User: The target is a helix-turn-helix domain-containing protein: MRILLLGRMPSQKVSGLRGSLQAAADRLWTVEDVSAFLGVPVGTLYQWRHRRIGPPAAKVGRHLRYDPVAVRTWLTEQAA

The starting antibody Fv, numbered sequentially along each chain, is: VH: EVQLVESGGGLVQPGGSLRLSCATSGFTFRGYGMSWVRQPPGKALEWLGFIYIQRKSVTTEYSASVKGRFSISRDNSQSILYLQMNTLRAEDSATYYCARVDLNYNRMDYWGQGTSVTVSS VL: DIVMTQSPSSLAVSAGEKVTMSCKSSQSFEDSEEVSYLWAWYQQKPGQSPKLLIYWASNRESGVPDRFTGSGSGTDFTLTINGVQAEDLAVYYCKQDYPVTTFGGGTKLELK

Predicted structure:
Amino acid sequence: MRILLLGRMPSQKVSGLRGSLQAAADRLWTVEDVSAFLGVPVGTLYQWRHRRIGPPAAKVGRHLRYDPVAVRTWLTEQAA
Amino acid sequence: EVQLVESGGGLVQPGGSLRLSCATSGFTFRGYGMSWVRQPPGKALEWLGFIYIQRKSVTTEYSASVKGRFSISRDNSQSILYLQMNTLRAEDSATYYCARVDLNYNRMDYWGQGTSVTVSS
Amino acid sequence: DIVMTQSPSSLAVSAGEKVTMSCKSSQSFEDSEEVSYLWAWYQQKPGQSPKLLIYWASNRESGVPDRFTGSGSGTDFTLTINGVQAEDLAVYYCKQDYPVTTFGGGTKLELK
């Protein structure tokens, strides 16, 4: 997960990557975003995560977040 | 029509081994997870484990009661699920069911009729 | 080590009555949205294999009559049969999937 540094940032500034999740290139997807992208219910994403299948996700605080690149990579691997 | 048929049950001595099979038909086997569930006579259902194989990875889970003694495997080319049971004990005597798992809802939507295992001297 | 406690263990009712049975998990959840996706109810009639009734706490499986209703939150979930019929004689099992799949001890439903 490319954003794992949120809870571990040093007292110095984060390098060129901002801690803001609003940056367009670095915006993580919510479970709703992934649901819309894959065309599956939100409940399915929770079930897949519970079974350790489906696209990779991380908890950021209490929220489930997905790296869009990792989701697309995972999707490509299902087709192969 | 979806069908699941367990076989391989029987009488076995304590400490012995037995392999159960679950032959499946009527659906695309590799698209589903599979579970084993047992039921001792007159008692509650007990989930034993789960297996799903996708391309390069195998996901398995086992209940604490059988972990280390039982092994779940499947042959997607033949559409068969297996349960290898080792170091059998009297408390393993039960009817053993296989069940298809719809991963999108994590539900056991089709079950076999069961095969009986009796562990006795 | 999760304990799933179903109550009552058995009950007898007259046809047409409303029946409620409960299931409680020893494992607590921090996020109530996720917990609903982890509960199911199964029916097992005498001499038969189990049959799925309810998944995701409250969704009826296809072909299940609407007299069956699932509900609940947190660690407490219920199955309600509104207007019990003779064919509902069975043992009912709850199932929870967190962290591993566990069935409850069952509730046996009988008609008076």

Reply: Every structure and every effect on binding discussed here is a computed prediction, not a measurement.

User: What does heavy L103M do?

Reply: It is predicted to be helpful, and this variant becomes the working design. The starting antibody cannot be placed reliably on the target, so there are no earlier contacts to compare. The flexible methionine in CDR-H3 rests against target R51 and I53, which may help the loop settle.

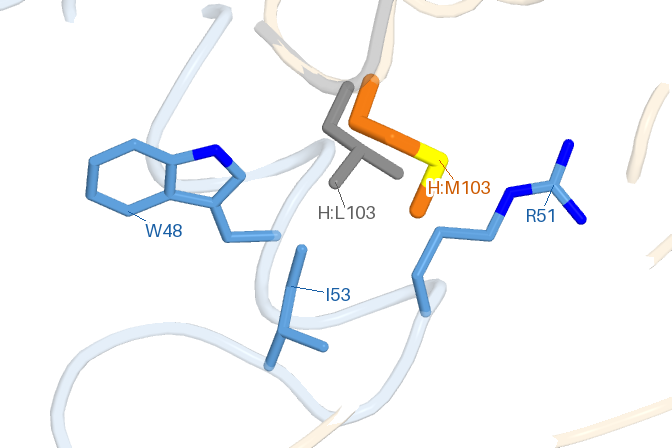
Heavy L103M is shown near target W48, R51 and I53, with the old side chain gray, the new one orange and target residues blue. Only one of the repeated predictions is pictured each time, with dashes for its possible hydrogen bonds; the text follows the consensus of the predictions, so the two can differ.

User: What about light L38F, in CDR-L1?

Reply: Predicted affinity increases sharply, and the substitution is kept. Leucine lies against target H50 alone, whereas phenylalanine also reaches Y46 and Q47. Its broad, flat ring probably covers this face of the target helix more fully.

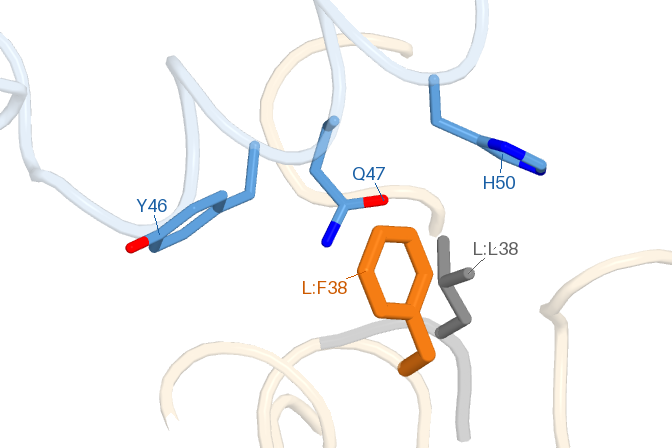
Light L38F is shown with target Y46, Q47 and H50.

User: And light D31E, in the same loop?

Reply: It ranks about the same, so the working design keeps aspartate. Either acid only grazes target R62. Elsewhere, heavy Q54 gains a hydrogen bond to the backbone of target R52, without evident benefit.

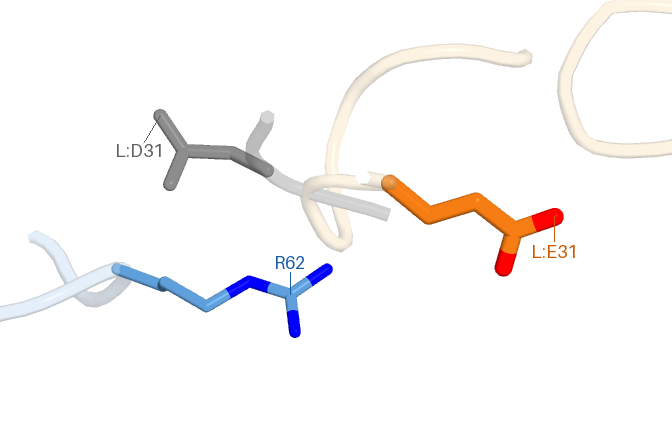
Light D31E is shown near target R62, with the old binder laid onto the new pose.

User: How does light E34S/Y37I fare?

Reply: This variant ranks far lower and is dropped. In CDR-L1, E34 leans on target Y46, which serine hardly reaches. Isoleucine keeps the backbone hydrogen bond from light position 37 to target Q47, but packs against target Y46 and Q47 instead of G43 and Y46. The antibody shifts, and light F38 loses target Y46. New contacts with target E77, W48 and R51 do not compensate. Disturbed packing around target Y46 is a plausible cause, though neither substitution can be blamed alone.

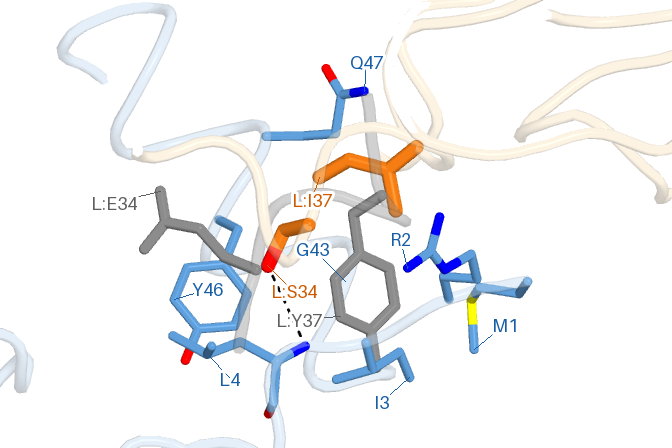
Light E34S/Y37I is shown with target residues including G43, Y46 and Q47.

User: What happens with heavy Y52I?

Reply: Predicted affinity decreases, so tyrosine stays. Its ring in CDR-H2 lies against target R51 and I53, while isoleucine only brushes them. The salt bridge from heavy E61 to target R51 also disappears. The shorter, branched side chain seems unable to fill the ring's space.

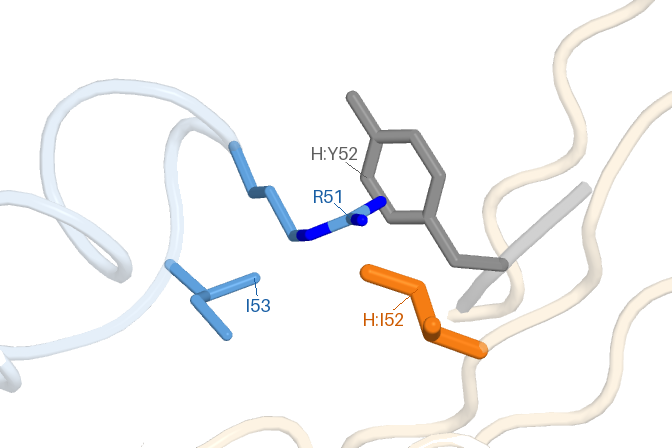
Heavy Y52I is shown beside target R51 and I53.

User: What about light F38L/Y98L?

Reply: The pair is predicted to be very harmful and is not kept. Restoring leucine at light 38 gives up target Y46 and Q47, leaving only H50. In CDR-L3, Y98 also rests on that histidine, which its replacement scarcely meets. Undoing the large gain from light L38F could account for much of the loss, so the share of Y98L is unclear.

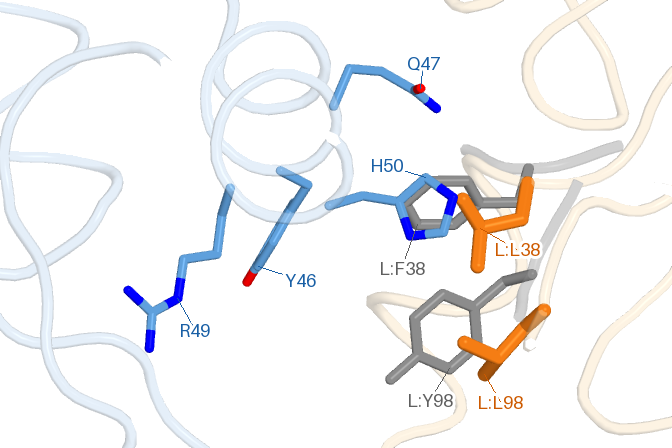
Light F38L/Y98L is shown with target Y46, Q47, R49 and H50.

User: And heavy N104R/light S32E?

Reply: This variant ranks higher, and both substitutions enter the working design. In CDR-H3, N104 touches target T44 and hydrogen bonds to W48. Arginine instead lies along target P41 and hydrogen bonds to the backbone of G39, while its own backbone keeps the bond to target T44. Heavy M103 trades packing on target R51 for a backbone hydrogen bond to W48, and heavy T59 and E61 settle against target I53 and R51, respectively. Light 32, in CDR-L1, has no lasting target contact before or after. The contacts point to arginine's longer reach, but the two effects are not separated.

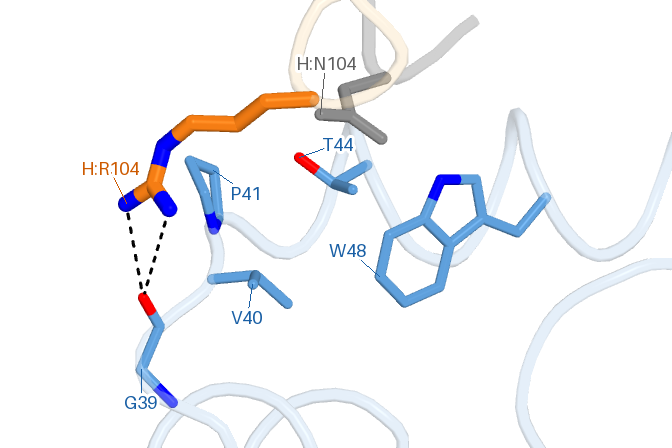
Heavy N104R is shown with target G39, V40, P41, T44 and W48.

User: What does heavy Q54N do?

Reply: Predicted affinity is essentially unchanged, and glutamine stays. This CDR-H2 position swaps packing against target I53 for a hydrogen bond to target Q78, apparently an even exchange.

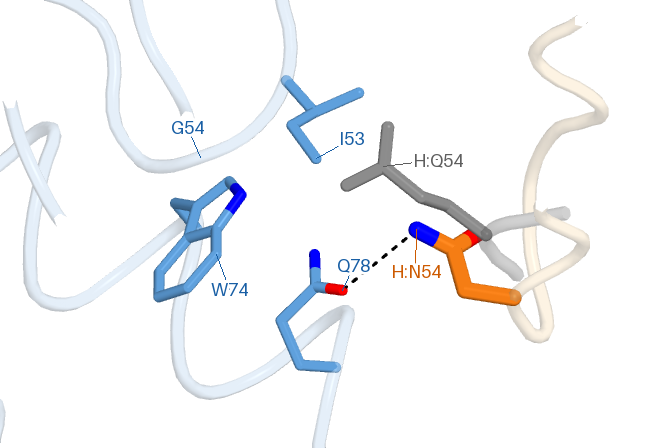
Heavy Q54N is shown with target I53, G54, W74 and Q78.

User: How about heavy R104V/N106R?

Reply: Predicted affinity decreases steeply, and the variant is discarded. In the working design, heavy R104 engages target G39, P41 and T44, while heavy N106 packs against target Q47 and hydrogen bonds to Q47 and R51. With both CDR-H3 residues replaced, no dependable binding arrangement emerges. Valine may be too short, and arginine may be crowded or repelled near target R51, but either substitution could be responsible.

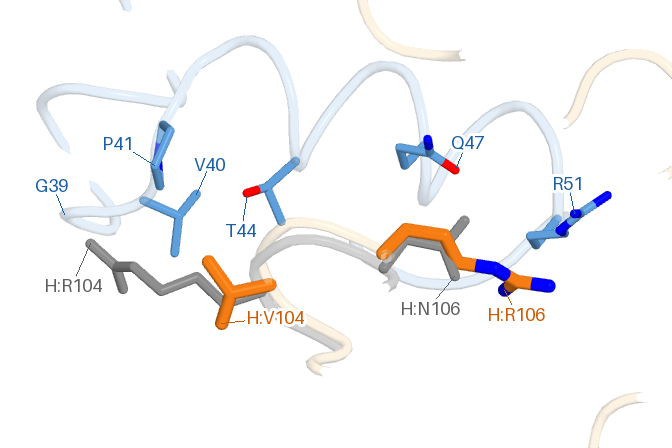
Heavy R104V/N106R is shown with target residues including G39, P41, T44, Q47 and R51.

User: What is the effect of light E34I?

Reply: It is predicted to be harmless, but brings no gain and is not adopted. Isoleucine preserves the packing on target Y46 while losing glutamate's salt bridge to target K59. Covering the tyrosine may matter more here than carrying a charge.

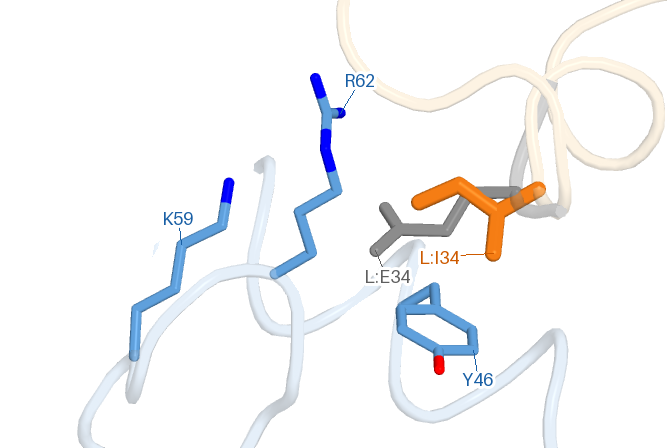
Light E34I is shown near target Y46, K59 and R62.

User: And light W39L?

Reply: It ranks lower, so tryptophan remains. Neither residue at this CDR-L1 position touches the target consistently, so direct contacts do not explain the result. Heavy T59 and E61 lose their packing on target I53 and R51, suggesting that the bulky ring supports the binding site from within.

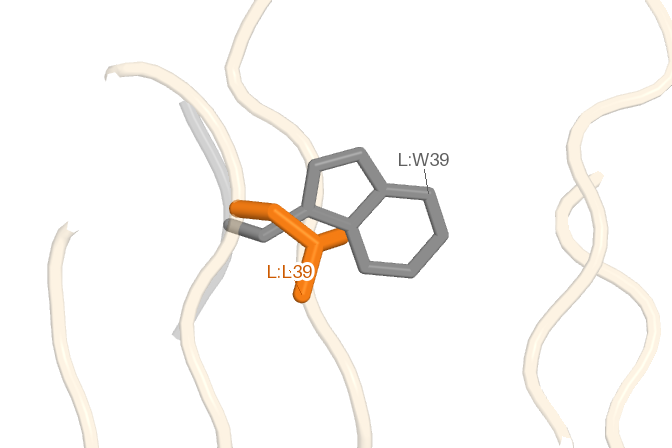
Light W39L is shown with no target residue close enough to be drawn.

User: What about light Y37S?

Reply: This substitution is predicted to be harmful and is left out. Serine retains the contact with target G43 and the backbone hydrogen bond to Q47, but loses target Y46. Light D31 and E32 gain polar contacts with target K59, and heavy R55 bonds to the backbone of target A80. These apparently cannot replace the packing between the two tyrosines.

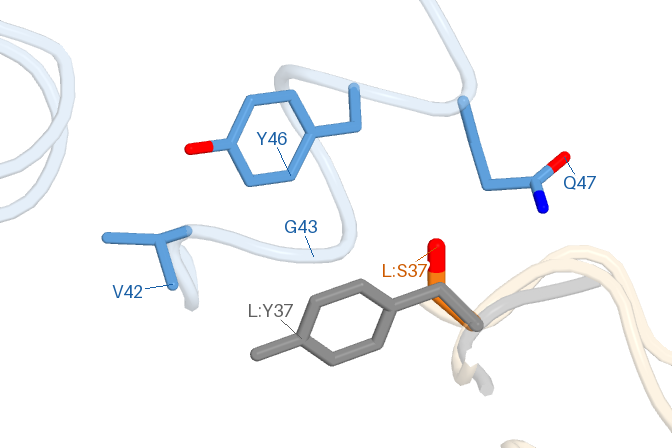
Light Y37S is shown with target V42, G43, Y46 and Q47.

User: How does heavy Y52F compare?

Reply: It ranks about level with the working design, which stays as it is. Both rings sit against target I53. Taken with the loss from isoleucine at this position, that suggests the aromatic ring matters and the hydroxyl is dispensable.

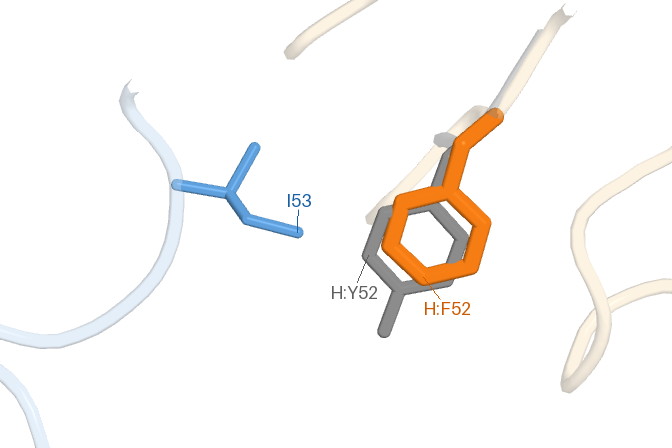
Heavy Y52F is shown beside target I53.

User: What happens with light Y98E?

Reply: Predicted affinity decreases, and tyrosine is retained. Glutamate hydrogen bonds to target H50 instead of packing against it. Light P99 also loses its backbone hydrogen bond to that histidine, and heavy E61 its packing on target R51. A polar bond seems a poor replacement for the ring's broad surface.

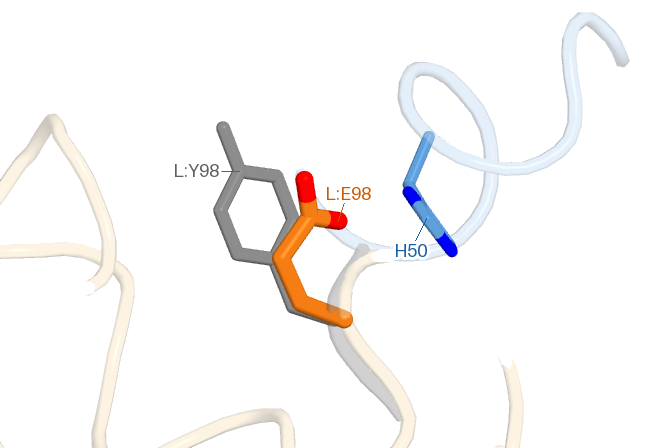
Light Y98E is shown beside target H50.

User: And light D31Q?

Reply: Predicted affinity hardly moves, so aspartate stays. Its salt bridge with target K59 gives way to glutamine packing against target R62, and light E33 gains a salt bridge to that arginine. As with light D31E, the position appears tolerant, perhaps because the loop has other acids to offer.

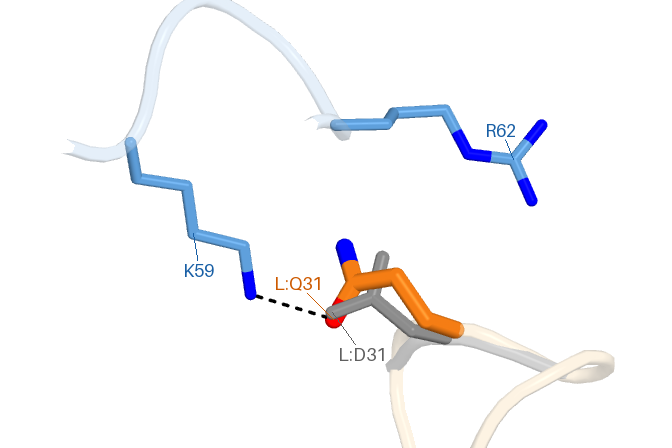
Light D31Q is shown with target K59 and R62.

User: What does heavy F50Y/light E33W do?

Reply: The variant ranks lower, and neither substitution is kept. Heavy 50, in CDR-H2, lies against target R51 with either ring. In CDR-L1, E33 only skims target Y46 and H63, whereas tryptophan packs against Y46 and R49. Light D97 and heavy Q54 gain polar contacts with target R51 and G54, respectively. However, heavy R104 loses target G39 and P41, and heavy N106 loses its hydrogen bond to target R51. The CDR-H3 losses may outweigh the gains, though they cannot be assigned to one substitution.

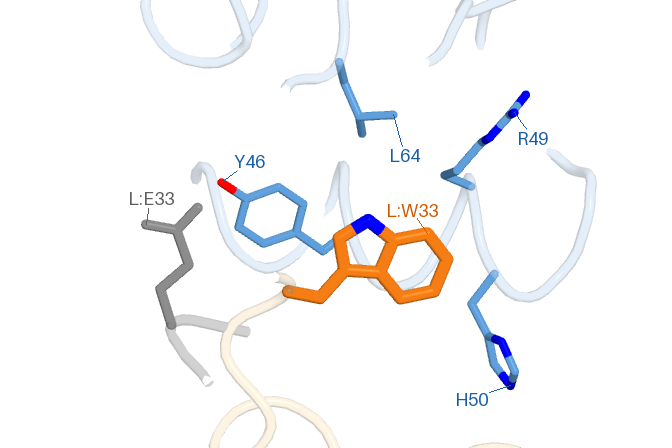
Light E33W is shown with target Y46, R49, H50 and L64, with the old binder laid onto the new pose.

User: What about light T101D?

Reply: It is predicted to be harmless, with no advantage, and threonine stays. This CDR-L3 position goes from no stable target contact to a salt bridge with target R51, and light W56 gains packing on target T44. That arginine already pairs with heavy E61 in the working design, so another acid may add little.

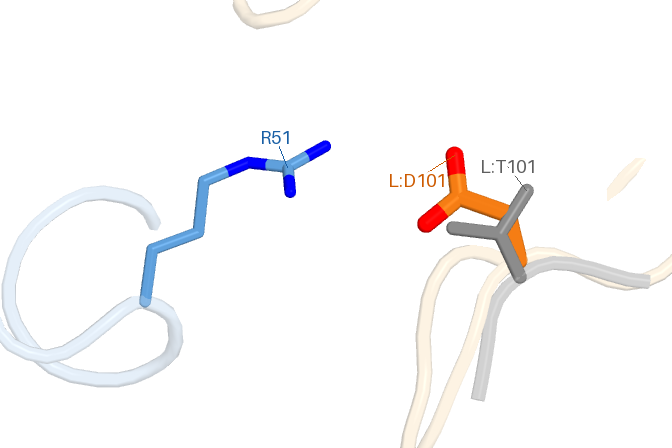
Light T101D is shown beside target R51.

User: Which design is best overall?

Reply: The working design with heavy L103M/N104R and light S32E/L38F: VH: EVQLVESGGGLVQPGGSLRLSCATSGFTFRGYGMSWVRQPPGKALEWLGFIYIQRKSVTTEYSASVKGRFSISRDNSQSILYLQMNTLRAEDSATYYCARVDMRYNRMDYWGQGTSVTVSS VL: DIVMTQSPSSLAVSAGEKVTMSCKSSQSFEDEEEVSYFWAWYQQKPGQSPKLLIYWASNRESGVPDRFTGSGSGTDFTLTINGVQAEDLAVYYCKQDYPVTTFGGGTKLELK

It ranks far higher than the start, and its predicted interface is moderately confident.

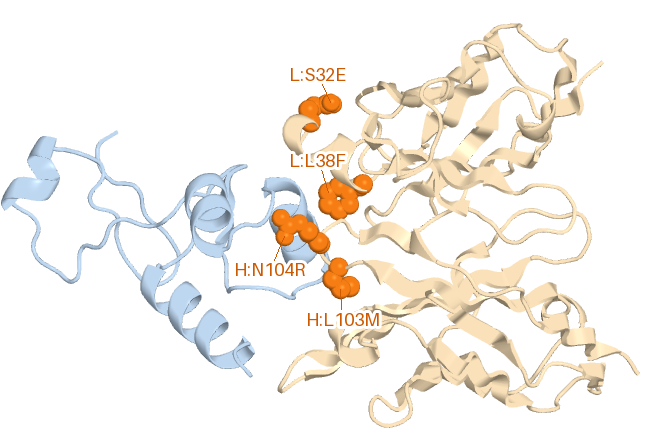
The whole final complex is shown with the target pale blue, the binder pale orange and the side chains that differ from the start as orange spheres.

User: What does this target want from a binder?

Reply: The predictions favor aromatic cover for the target helix bearing Y46, Q47 and H50, supplied by light Y37, F38 and Y98. They also favor a ring at heavy 52, tyrosine or phenylalanine, against target I53, and tryptophan at light 39, probably as internal support.

In CDR-H3, the favored combination is methionine at 103, a long arginine at 104 reaching target G39 and P41, and a small amide at 106 bonding to target Q47 and R51. The arginine's gain is seen only together with light S32E. Heavy F50 and the framework acid E61 complete the surroundings of target R51.

Light 31 and heavy 54 tolerate similar polar residues, and light 34 accepts isoleucine, which still packs on target Y46. The predictions argue against replacing the key rings with aliphatic or small polar side chains, disrupting the CDR-H3 hydrogen bonds, or counting on extra salt bridges to make up for lost packing.